The target is a DNA-directed RNA polymerase from an Altiarchaeales archaeon, possibly just one domain of it.

Target sequence: MEFEFLEKKKGVVEVKFDEKEVAVALSKLLQDSGVDAYWYEPHPLYKDVRLHVEGDDAMADLKKAVTGLDKTWKQFSKELSAKLK

Starting nanobody, numbered sequentially along the chain: QVQLVESGGGLVQPGGSLRLSCAASGFTSSIAFMGWYRQAPGKQRELVARFFTYGRTEYADSVKGRFTISGDNAKNTVYLQMNSLKPEDTAVYYCNAFTKYGGPNYDDNLYWGQGTQVTVSS

The predicted pose of the binder on its target:
Amino acid sequence: MEFEFLEKKKGVVEVKFDEKEVAVALSKLLQDSGVDAYWYEPHPLYKDVRLHVEGDDAMADLKKAVTGLDKTWKQFSKELSAKLK
Amino acid sequence: QVQLVESGGGLVQPGGSLRLSCAASGFTSSIAFMGWYRQAPGKQRELVARFFTYGRTEYADSVKGRFTISGDNAKNTVYLQMNSLKPEDTAVYYCNAFTKYGGPNYDDNLYWGQGTQVTVSS
Repeated sequence: MEFEFLEKKKGVVEVKFDEKEVAVALSKLLQDSGVDAYWYEPHPLYKDVRLHVEGDDAMADLKKAVTGLDKTWKQFSKELSAKLK
Repeated sequence: QVQLVESGGGLVQPGGSLRLSCAASGFTSSIAFMGWYRQAPGKQRELVARFFTYGRTEYADSVKGRFTISGDNAKNTVYLQMNSLKPEDTAVYYCNAFTKYGGPNYDDNLYWGQGTQVTVSS
């Protein structure tokens, strides 16, 4: 997974990803938390998917969503490992 | 009842100017951005300019310095001022709008107008 910040301001963060799934998942987590966020593809035939976040502290909101996604994955991995024993 | 109504197309000589307008109505979800694409005969539709409702603009390299996109968020309307027009700008120009908080598929959030013809010819 590759990423690049296209906007990095207190009120607006935009991140370009080369894979859709992360942008979609983060957008969902942000929206569920009441954050003004969305994802879009400026050029669907290219690996260019963008996550856009607005708010009083968009970077902090993004960090919380990333942490939440990481925790969800870690919990799933732990439960899966417990069942494989 | 979602509508994108385009206006302002026409025939103009090289070096001339046109101003396109696109008004959005009937949307229940907030619009994140509106923009202009164009399609010449036998070619794929390409981005011309995009206006994000928070204020950012984007342009295709081929129109930078000649075209200016602007918006009026209160009216859900965008404008494309096209200056120094060239024969290669001849195309059908389509307005689009992208809504926030749609489904997981990009196309579920994307809406298109009917298009307006711009012809640059002497």

All structures here are computer models, and the binding outcomes are predictions drawn from them, not measurements.

## Variant 1

The replacements are Arg50Ile in CDR2, and Phe98Leu and Gly102Arg in CDR3. Originally, Arg50 rests against target Pro42, Phe98 lies on target Tyr38 and Tyr40, and Gly102 has no stable contact. The resulting nanobody is predicted to bind more tightly, and becomes the current lead.

Leu98 keeps Tyr38, while Ile50 and Arg102 only graze target Pro42 and Gln31. The binder's framework now joins in: Tyr37 hydrogen-bonds to the target's Pro42 backbone, Gln44 meets Leu45, and Leu47 meets His43. Smaller side chains may let this target loop settle closer, though no single replacement can be credited.

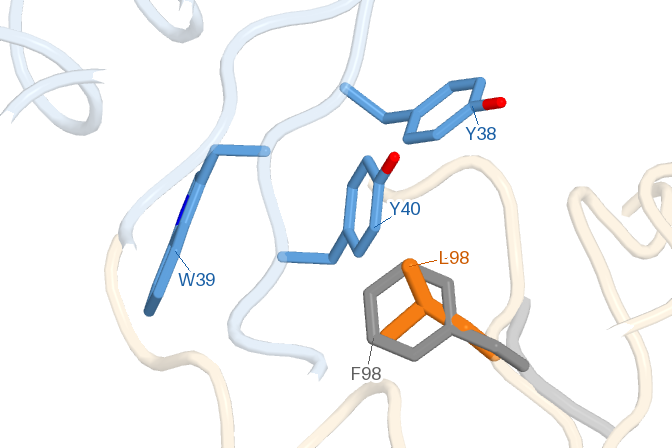
Phe98Leu beside target Tyr38, Trp39 and Tyr40, with the old side chain gray, the new one orange and the target blue. Only one of the repeated predictions is pictured each time, with dashes for its possible hydrogen bonds; a bond that most other predictions lack is treated as absent in the text.

## Variant 2

Phe33Tyr alters a CDR1 ring lying on target Tyr40, and Ile50Glu alters a residue that just brushes target Pro42. The pair badly hurts predicted binding, so the lead stays.

The model cannot place this binder reliably. Burying a new hydroxyl or carboxylate could be costly, but the two effects cannot be separated.

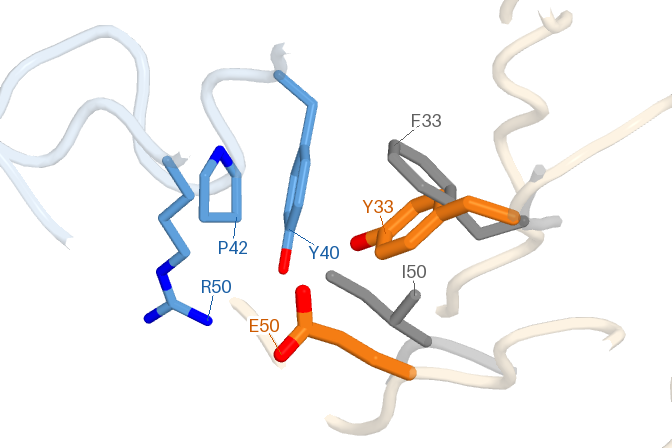
Phe33Tyr and Ile50Glu with target Tyr40, Pro42 and Arg50.

## Variant 3

This one combines Phe33Trp, Tyr54Lys and Arg56Val. Phe33 touches target Tyr40. In CDR2, Tyr54 hydrogen-bonds to target Glu7 and covers Val12 and His52, while Arg56 pairs with target Glu7 and Glu14, hydrogen-bonds to Tyr40 and sits near the target's Arg50. The computed verdict is unfavorable, and the set is dropped.

No dependable complex emerges. Giving up the Tyr54 ring and the Arg56 charge together is a plausible cause.

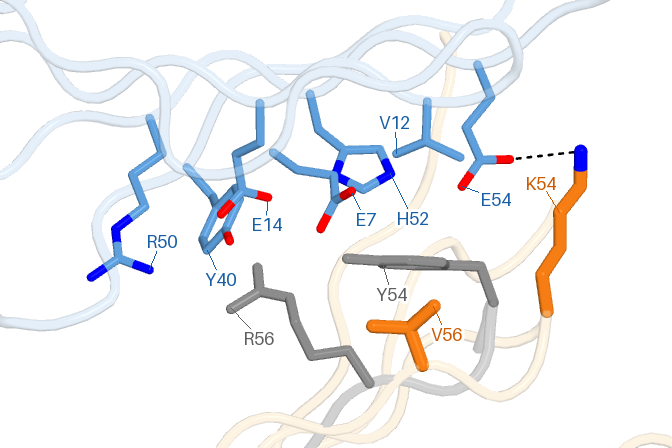
Tyr54Lys and Arg56Val with target Glu7, Val12, Glu14, Tyr40, Arg50, His52 and Glu54.

## Variant 4

Next is Phe33Trp alone, enlarging the ring that sits against target Tyr40. In its presence, predicted binding appears enhanced, and this becomes the current lead.

Trp33 spans target Tyr38 and Tyr40, although binder Tyr54 loses its hydrogen bond to Glu7. The broader indole probably covers these aromatic strand residues better. It also suggests that the trouble in variant 3 came from the CDR2 replacements.

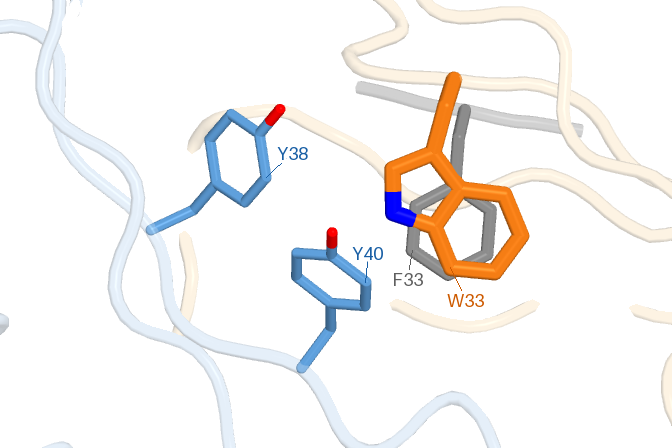
Phe33Trp against target Tyr38 and Tyr40.

## Variant 5

Ala32Leu lengthens a CDR1 side chain touching target Tyr38, and Arg102Asn changes a residue whose backbone hydrogen-bonds to target Gln31. With both, the modeled complex seems more tightly bound, and it takes over as the current lead.

Leu32 reaches target His52 as well as Tyr38, while Asn102 only skims Gln31. Binder Tyr101 gains contact with Tyr38 and a hydrogen bond to the Trp39 backbone, and Tyr54 leans on Glu7. The salt bridges from binder Arg56 to Glu14 and Lys100 to Asp36 disappear. Better nonpolar packing may outweigh them, but neither replacement is isolated.

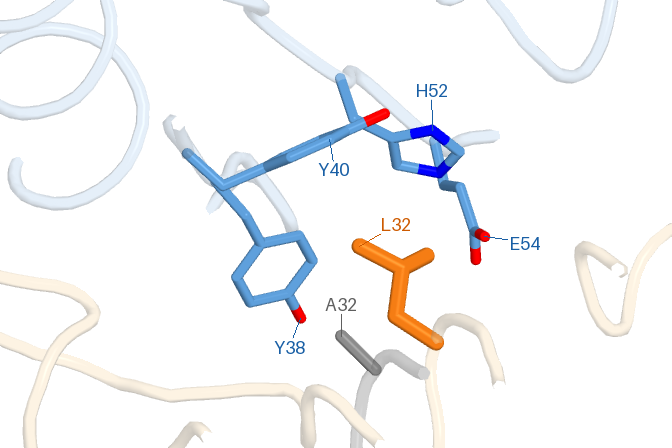
Ala32Leu among target Tyr38, Tyr40, His52 and Glu54.

## Variant 6

Tyr54His shrinks the ring covering target Glu7, Val12 and His52, while Asn105Gln extends a CDR3 residue at the fringe of target Trp39. The prediction is that they weaken binding greatly, so neither is kept.

The binder shifts, and neither new residue holds a contact. Binder Leu32 leaves His52, and Lys100 loses target Tyr38 and its salt bridge to Glu54. Histidine may be too short to anchor this patch, though Gln105 could contribute.

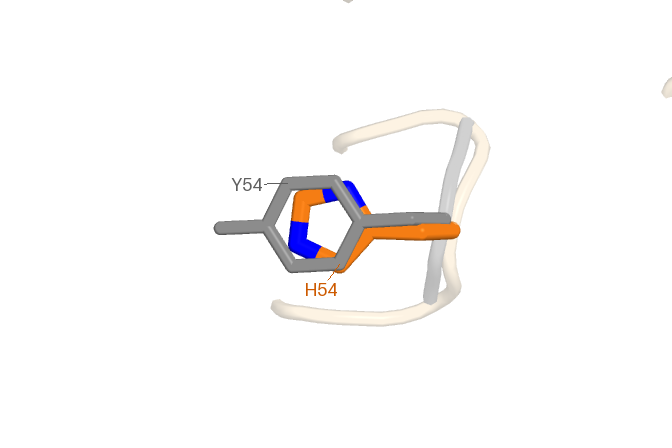
Tyr54His, with the old binder laid onto the new pose and no target residue near enough to draw.

## Variant 7

Tyr54Phe removes only the hydroxyl from the side chain lying over target Glu7, Val12 and His52. The result is a far looser binder in the model, and the lead is unchanged.

Phe54 merely grazes target His52 and Glu54, and the same Leu32 and Lys100 contacts vanish. An aromatic ring is apparently not enough. The hydroxyl may seat it beside acidic Glu7, even though the lead shows no steady hydrogen bond there.

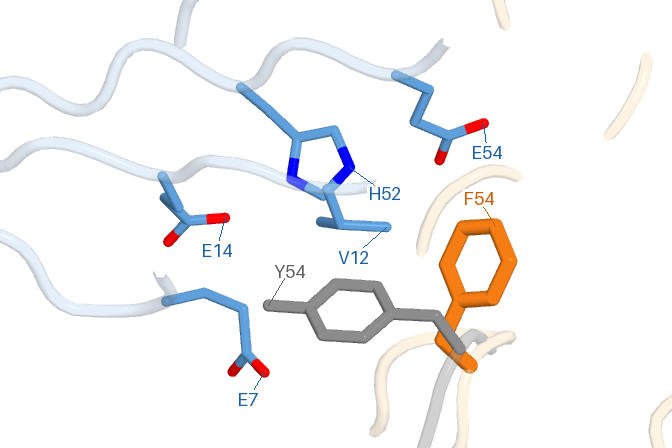
Tyr54Phe with target Glu7, Val12, Glu14, His52 and Glu54.

## Variant 8

Tyr54Pro replaces that same ring over Glu7, Val12 and His52, and Gly103Gln adds a side chain where the CDR3 backbone hydrogen-bonds to target Gln31. Together they severely hurt computed binding and are discarded.

The binder moves, leaving Pro54 without a lasting partner. Gln103 finds hydrogen bonds to target Ser27 and Trp39, but Leu32 and Lys100 are dislodged again. That recurring pattern suggests Tyr54 positions its neighbors too.

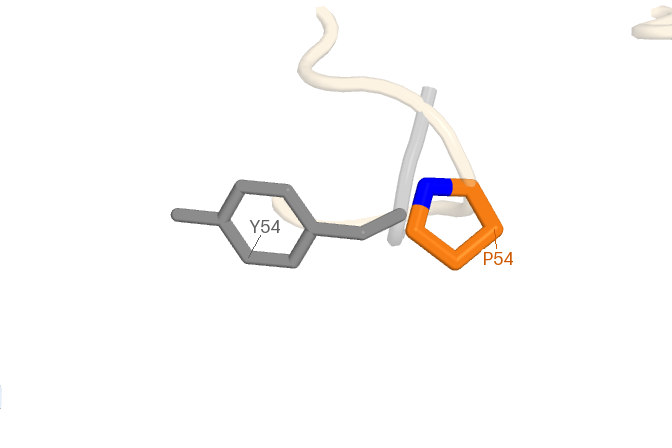
Tyr54Pro, with the old binder superimposed on the new pose and no target residue within drawing range.

## Variant 9

Here we have Leu32Gly, Arg56Ile and Tyr101Asp. Leu32 touches target Tyr38 and His52, and Arg56 sits near the target's like-charged Arg50. Tyr101 lies on target Tyr38 and makes hydrogen bonds involving backbone with Gln31 and Trp39. The predicted effect is strongly unfavorable, so the lead stands.

Gly32 hydrogen-bonds to Tyr38 through its backbone, Ile56 holds nothing, and Asp101 hardly reaches Gln31. Binder Gly103 and Pro104 lose their backbone hydrogen bonds to Gln31 and Trp39. Stripping two large side chains from around Tyr38 probably loosens CDR3.

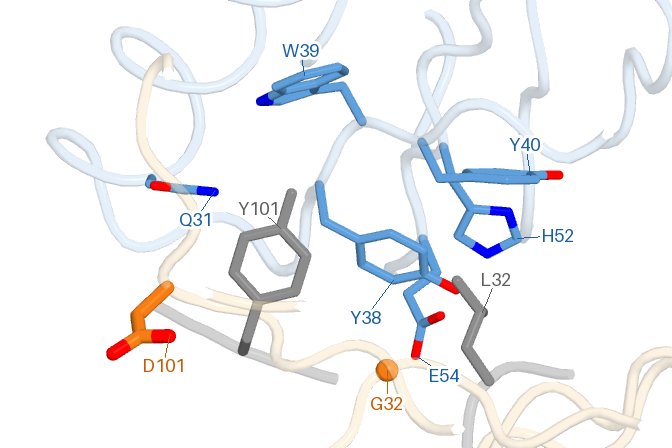
Tyr101Asp and Leu32Gly with target Gln31, Tyr38, Trp39, Tyr40, His52 and Glu54.

## Variant 10

Arg56Lys keeps the charge of a residue whose only notable feature in the lead is its closeness to the target's Arg50. Predicted binding appears sharply diminished, and arginine stays.

Lys56 gains a salt bridge to target Glu7 and a hydrogen bond to the Leu6 backbone. However, binder Tyr54 loses Glu7, Leu32 loses His52, and Lys100 loses Tyr38. Perhaps lysine competes with Tyr54 for Glu7, so the new ion pair costs more packing than it is worth.

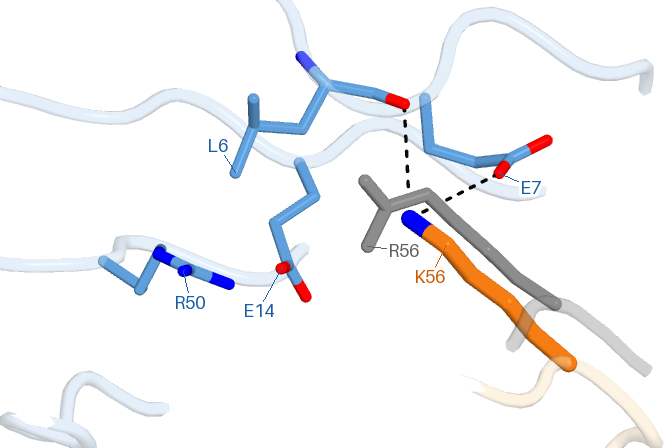
Arg56Lys near target Leu6, Glu7, Glu14 and Arg50.

## Variant 11

Leu32Ala and Asn102Arg restore earlier residues, alongside Asn105Tyr. In the lead, Leu32 contacts target Tyr38 and His52, while Asn102 and Asn105 lightly touch target Gln31 and Trp39. With these three, the modeled complex seems more loosely bound, and they are set aside.

Ala32 retains only Tyr38, and Tyr105 finds no partner. Arg102 meets Gln31 and pairs with target Asp32, but also approaches positive Lys28. Binder Tyr101 loses Tyr38, roughly undoing the packing gained in variant 5.

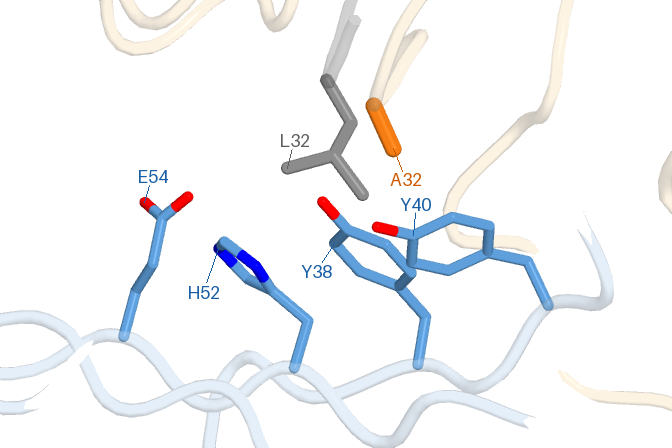
Leu32Ala with target Tyr38, Tyr40, His52 and Glu54.

## Variant 12

The replacements are Leu32Trp, Glu58Trp and Gly103Asn. Leu32 sits against target Tyr38 and His52, Glu58 in CDR2 forms a salt bridge with the target's Arg50, and Gly103 bonds through its backbone to target Gln31. The model expects much weaker binding, so none is carried forward.

It finds no trustworthy placement. Crowding at position 32, the missing Glu58 charge or a constrained CDR3 could each be responsible.

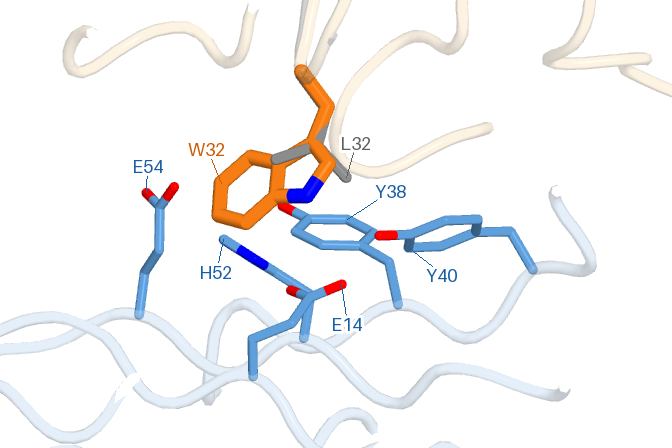
Leu32Trp laid onto the earlier pose, with target Glu14, Tyr38, Tyr40, His52 and Glu54.

## Variant 13

Lys100Glu reverses the charge of a CDR3 residue that lies along target Tyr38 and pairs with target Glu54. This binder is predicted to be far looser than the current lead and is rejected.

Its position on the target is uncertain. Lysine pairs with either Asp36 or Glu54 in different models, so glutamate likely meets repulsion in an acidic neighborhood.

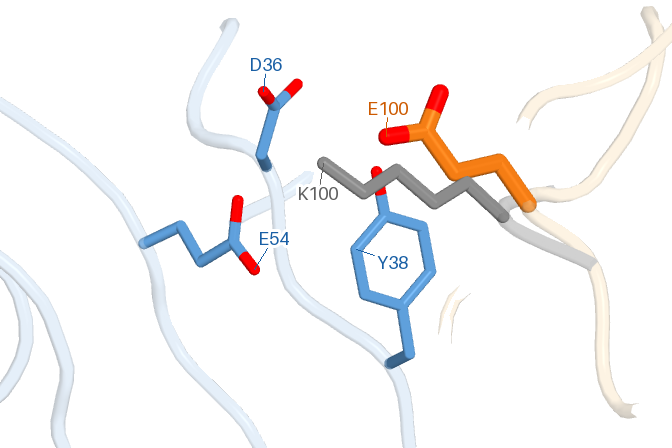
Lys100Glu laid onto the earlier pose, near target Asp36, Tyr38 and Glu54.

## Variant 14

Arg56Val removes the charge near the target's Arg50. Tyr106Val removes a CDR3 ring that covers target Trp39, Tyr40 and Glu41 and hydrogen-bonds to Glu41. The combination hurts predicted binding heavily, and the lead holds.

No convincing arrangement is found. Valine probably cannot match the tyrosine's reach, but Arg56 is sensitive too, so the cause remains open.

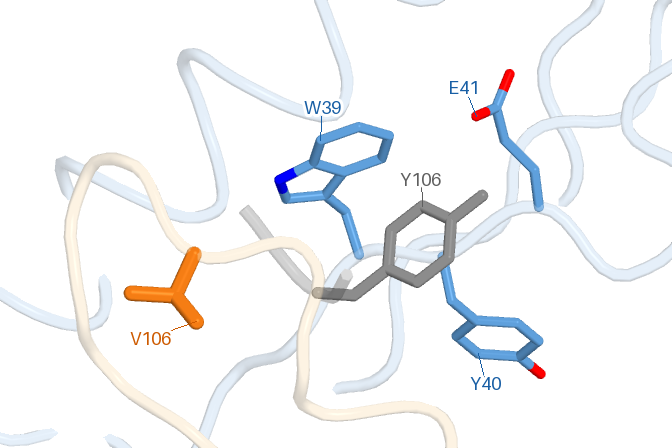
Tyr106Val laid onto the earlier pose, with target Trp39, Tyr40 and Glu41.

## Variant 15

Leu32Ser and Lys100Tyr change two residues touching target Tyr38, the first also reaching His52 and the second pairing with Glu54. The computed outcome is very unfavorable, and both are dropped.

The model does not settle on a binding mode. Serine offers little nonpolar surface, and tyrosine cannot form the salt bridge; either loss might explain it.

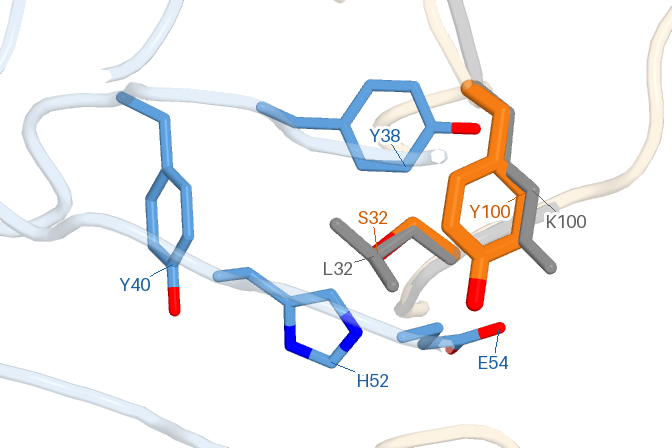
Lys100Tyr and Leu32Ser laid onto the earlier pose, with target Tyr38, Tyr40, His52 and Glu54.

## Variant 16

Gly103Ser adds a small side chain where the binder's backbone hydrogen-bonds to target Gln31. Modeled binding appears diminished, so glycine remains.

Ser103 only brushes Gln31, and the hydrogen bond is gone. Glycine may permit a loop shape that other residues resist, which would also fit the glutamine and asparagine variants.

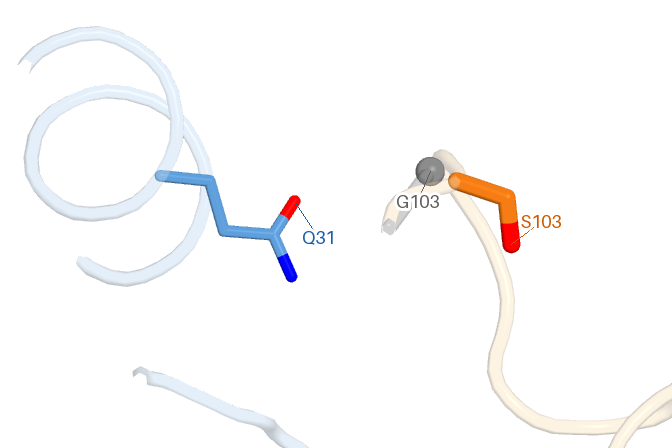
Gly103Ser beside target Gln31.

## Variant 17

Tyr101Arg replaces the residue that lies on target Tyr38 and hydrogen-bonds with Gln31 and Trp39. With it, the predicted complex seems much more loosely bound, and the replacement is not kept.

Arg101 makes no persistent contact. Binder Gly103 loses Gln31, Leu32 loses His52, and Tyr54 loses Glu7. As with aspartate, a charged side chain seems unable to replace a ring that braces CDR3 against the target.

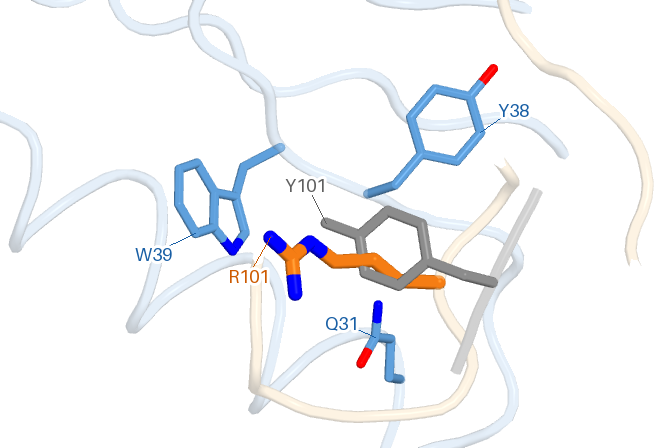
Tyr101Arg with target Gln31, Tyr38 and Trp39.

## Variant 18

This variant carries Trp33Leu, Ile50Tyr and Tyr106His. Trp33 rests on target Tyr40, Ile50 skims target Pro42, and Tyr106 spans target Trp39 to Glu41. The prediction is that they weaken binding drastically, leaving the lead in place.

The complex cannot be modeled with confidence. Less aromatic coverage at 33 and 106, or extra bulk at 50, could be the reason.

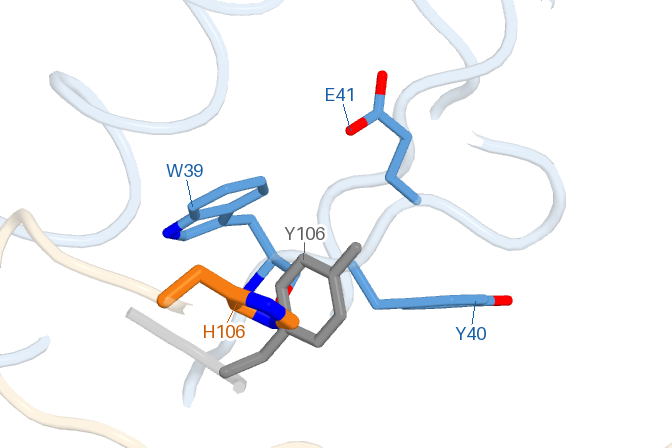
Tyr106His with target Trp39, Tyr40 and Glu41.

## What the predictions favor

The best design is variant 5, which carries Ala32Leu, Phe33Trp, Arg50Ile, Phe98Leu and Gly102Asn. It is predicted to bind far better than the starting nanobody, with a confidently modeled interface.

Final sequence: QVQLVESGGGLVQPGGSLRLSCAASGFTSSILWMGWYRQAPGKQRELVAIFFTYGRTEYADSVKGRFTISGDNAKNTVYLQMNSLKPEDTAVYYCNALTKYNGPNYDDNLYWGQGTQVTVSS

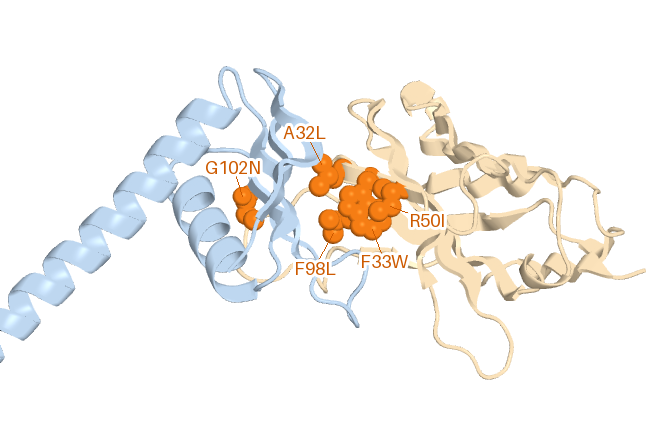
The final complex, with the target pale blue, the binder pale orange and side chains that differ from the start as orange spheres.

The predictions favor broad nonpolar coverage of the target's Tyr38, Trp39 and Tyr40. On the binder, that means tryptophan at 33, tyrosine at 101 and 106, and leucine at 32 and 98, with single replacements directly supporting 33 and 101. Binder Phe52 also covers Tyr40, and framework Tyr37, Gln44 and Leu47 hold the target loop from Pro42 to Leu45.

Around this core, the models prefer tyrosine at binder position 54, over target Glu7, Val12 and His52, and glycine at 103, beside target Gln31. They favor a positive Lys100 near the target's Asp36 and Glu54, and arginine at 56, although its contacts do not explain why. Binder Glu58 complements the target's Arg50 but is never tested alone.

Avoid a negative charge at 100, charged residues at 101, side chains at 103, and even conservative replacements at 54 or 56. In these predictions, a new salt bridge or hydrogen bond does not make up for disturbing the packing around the target's Tyr38 and His52.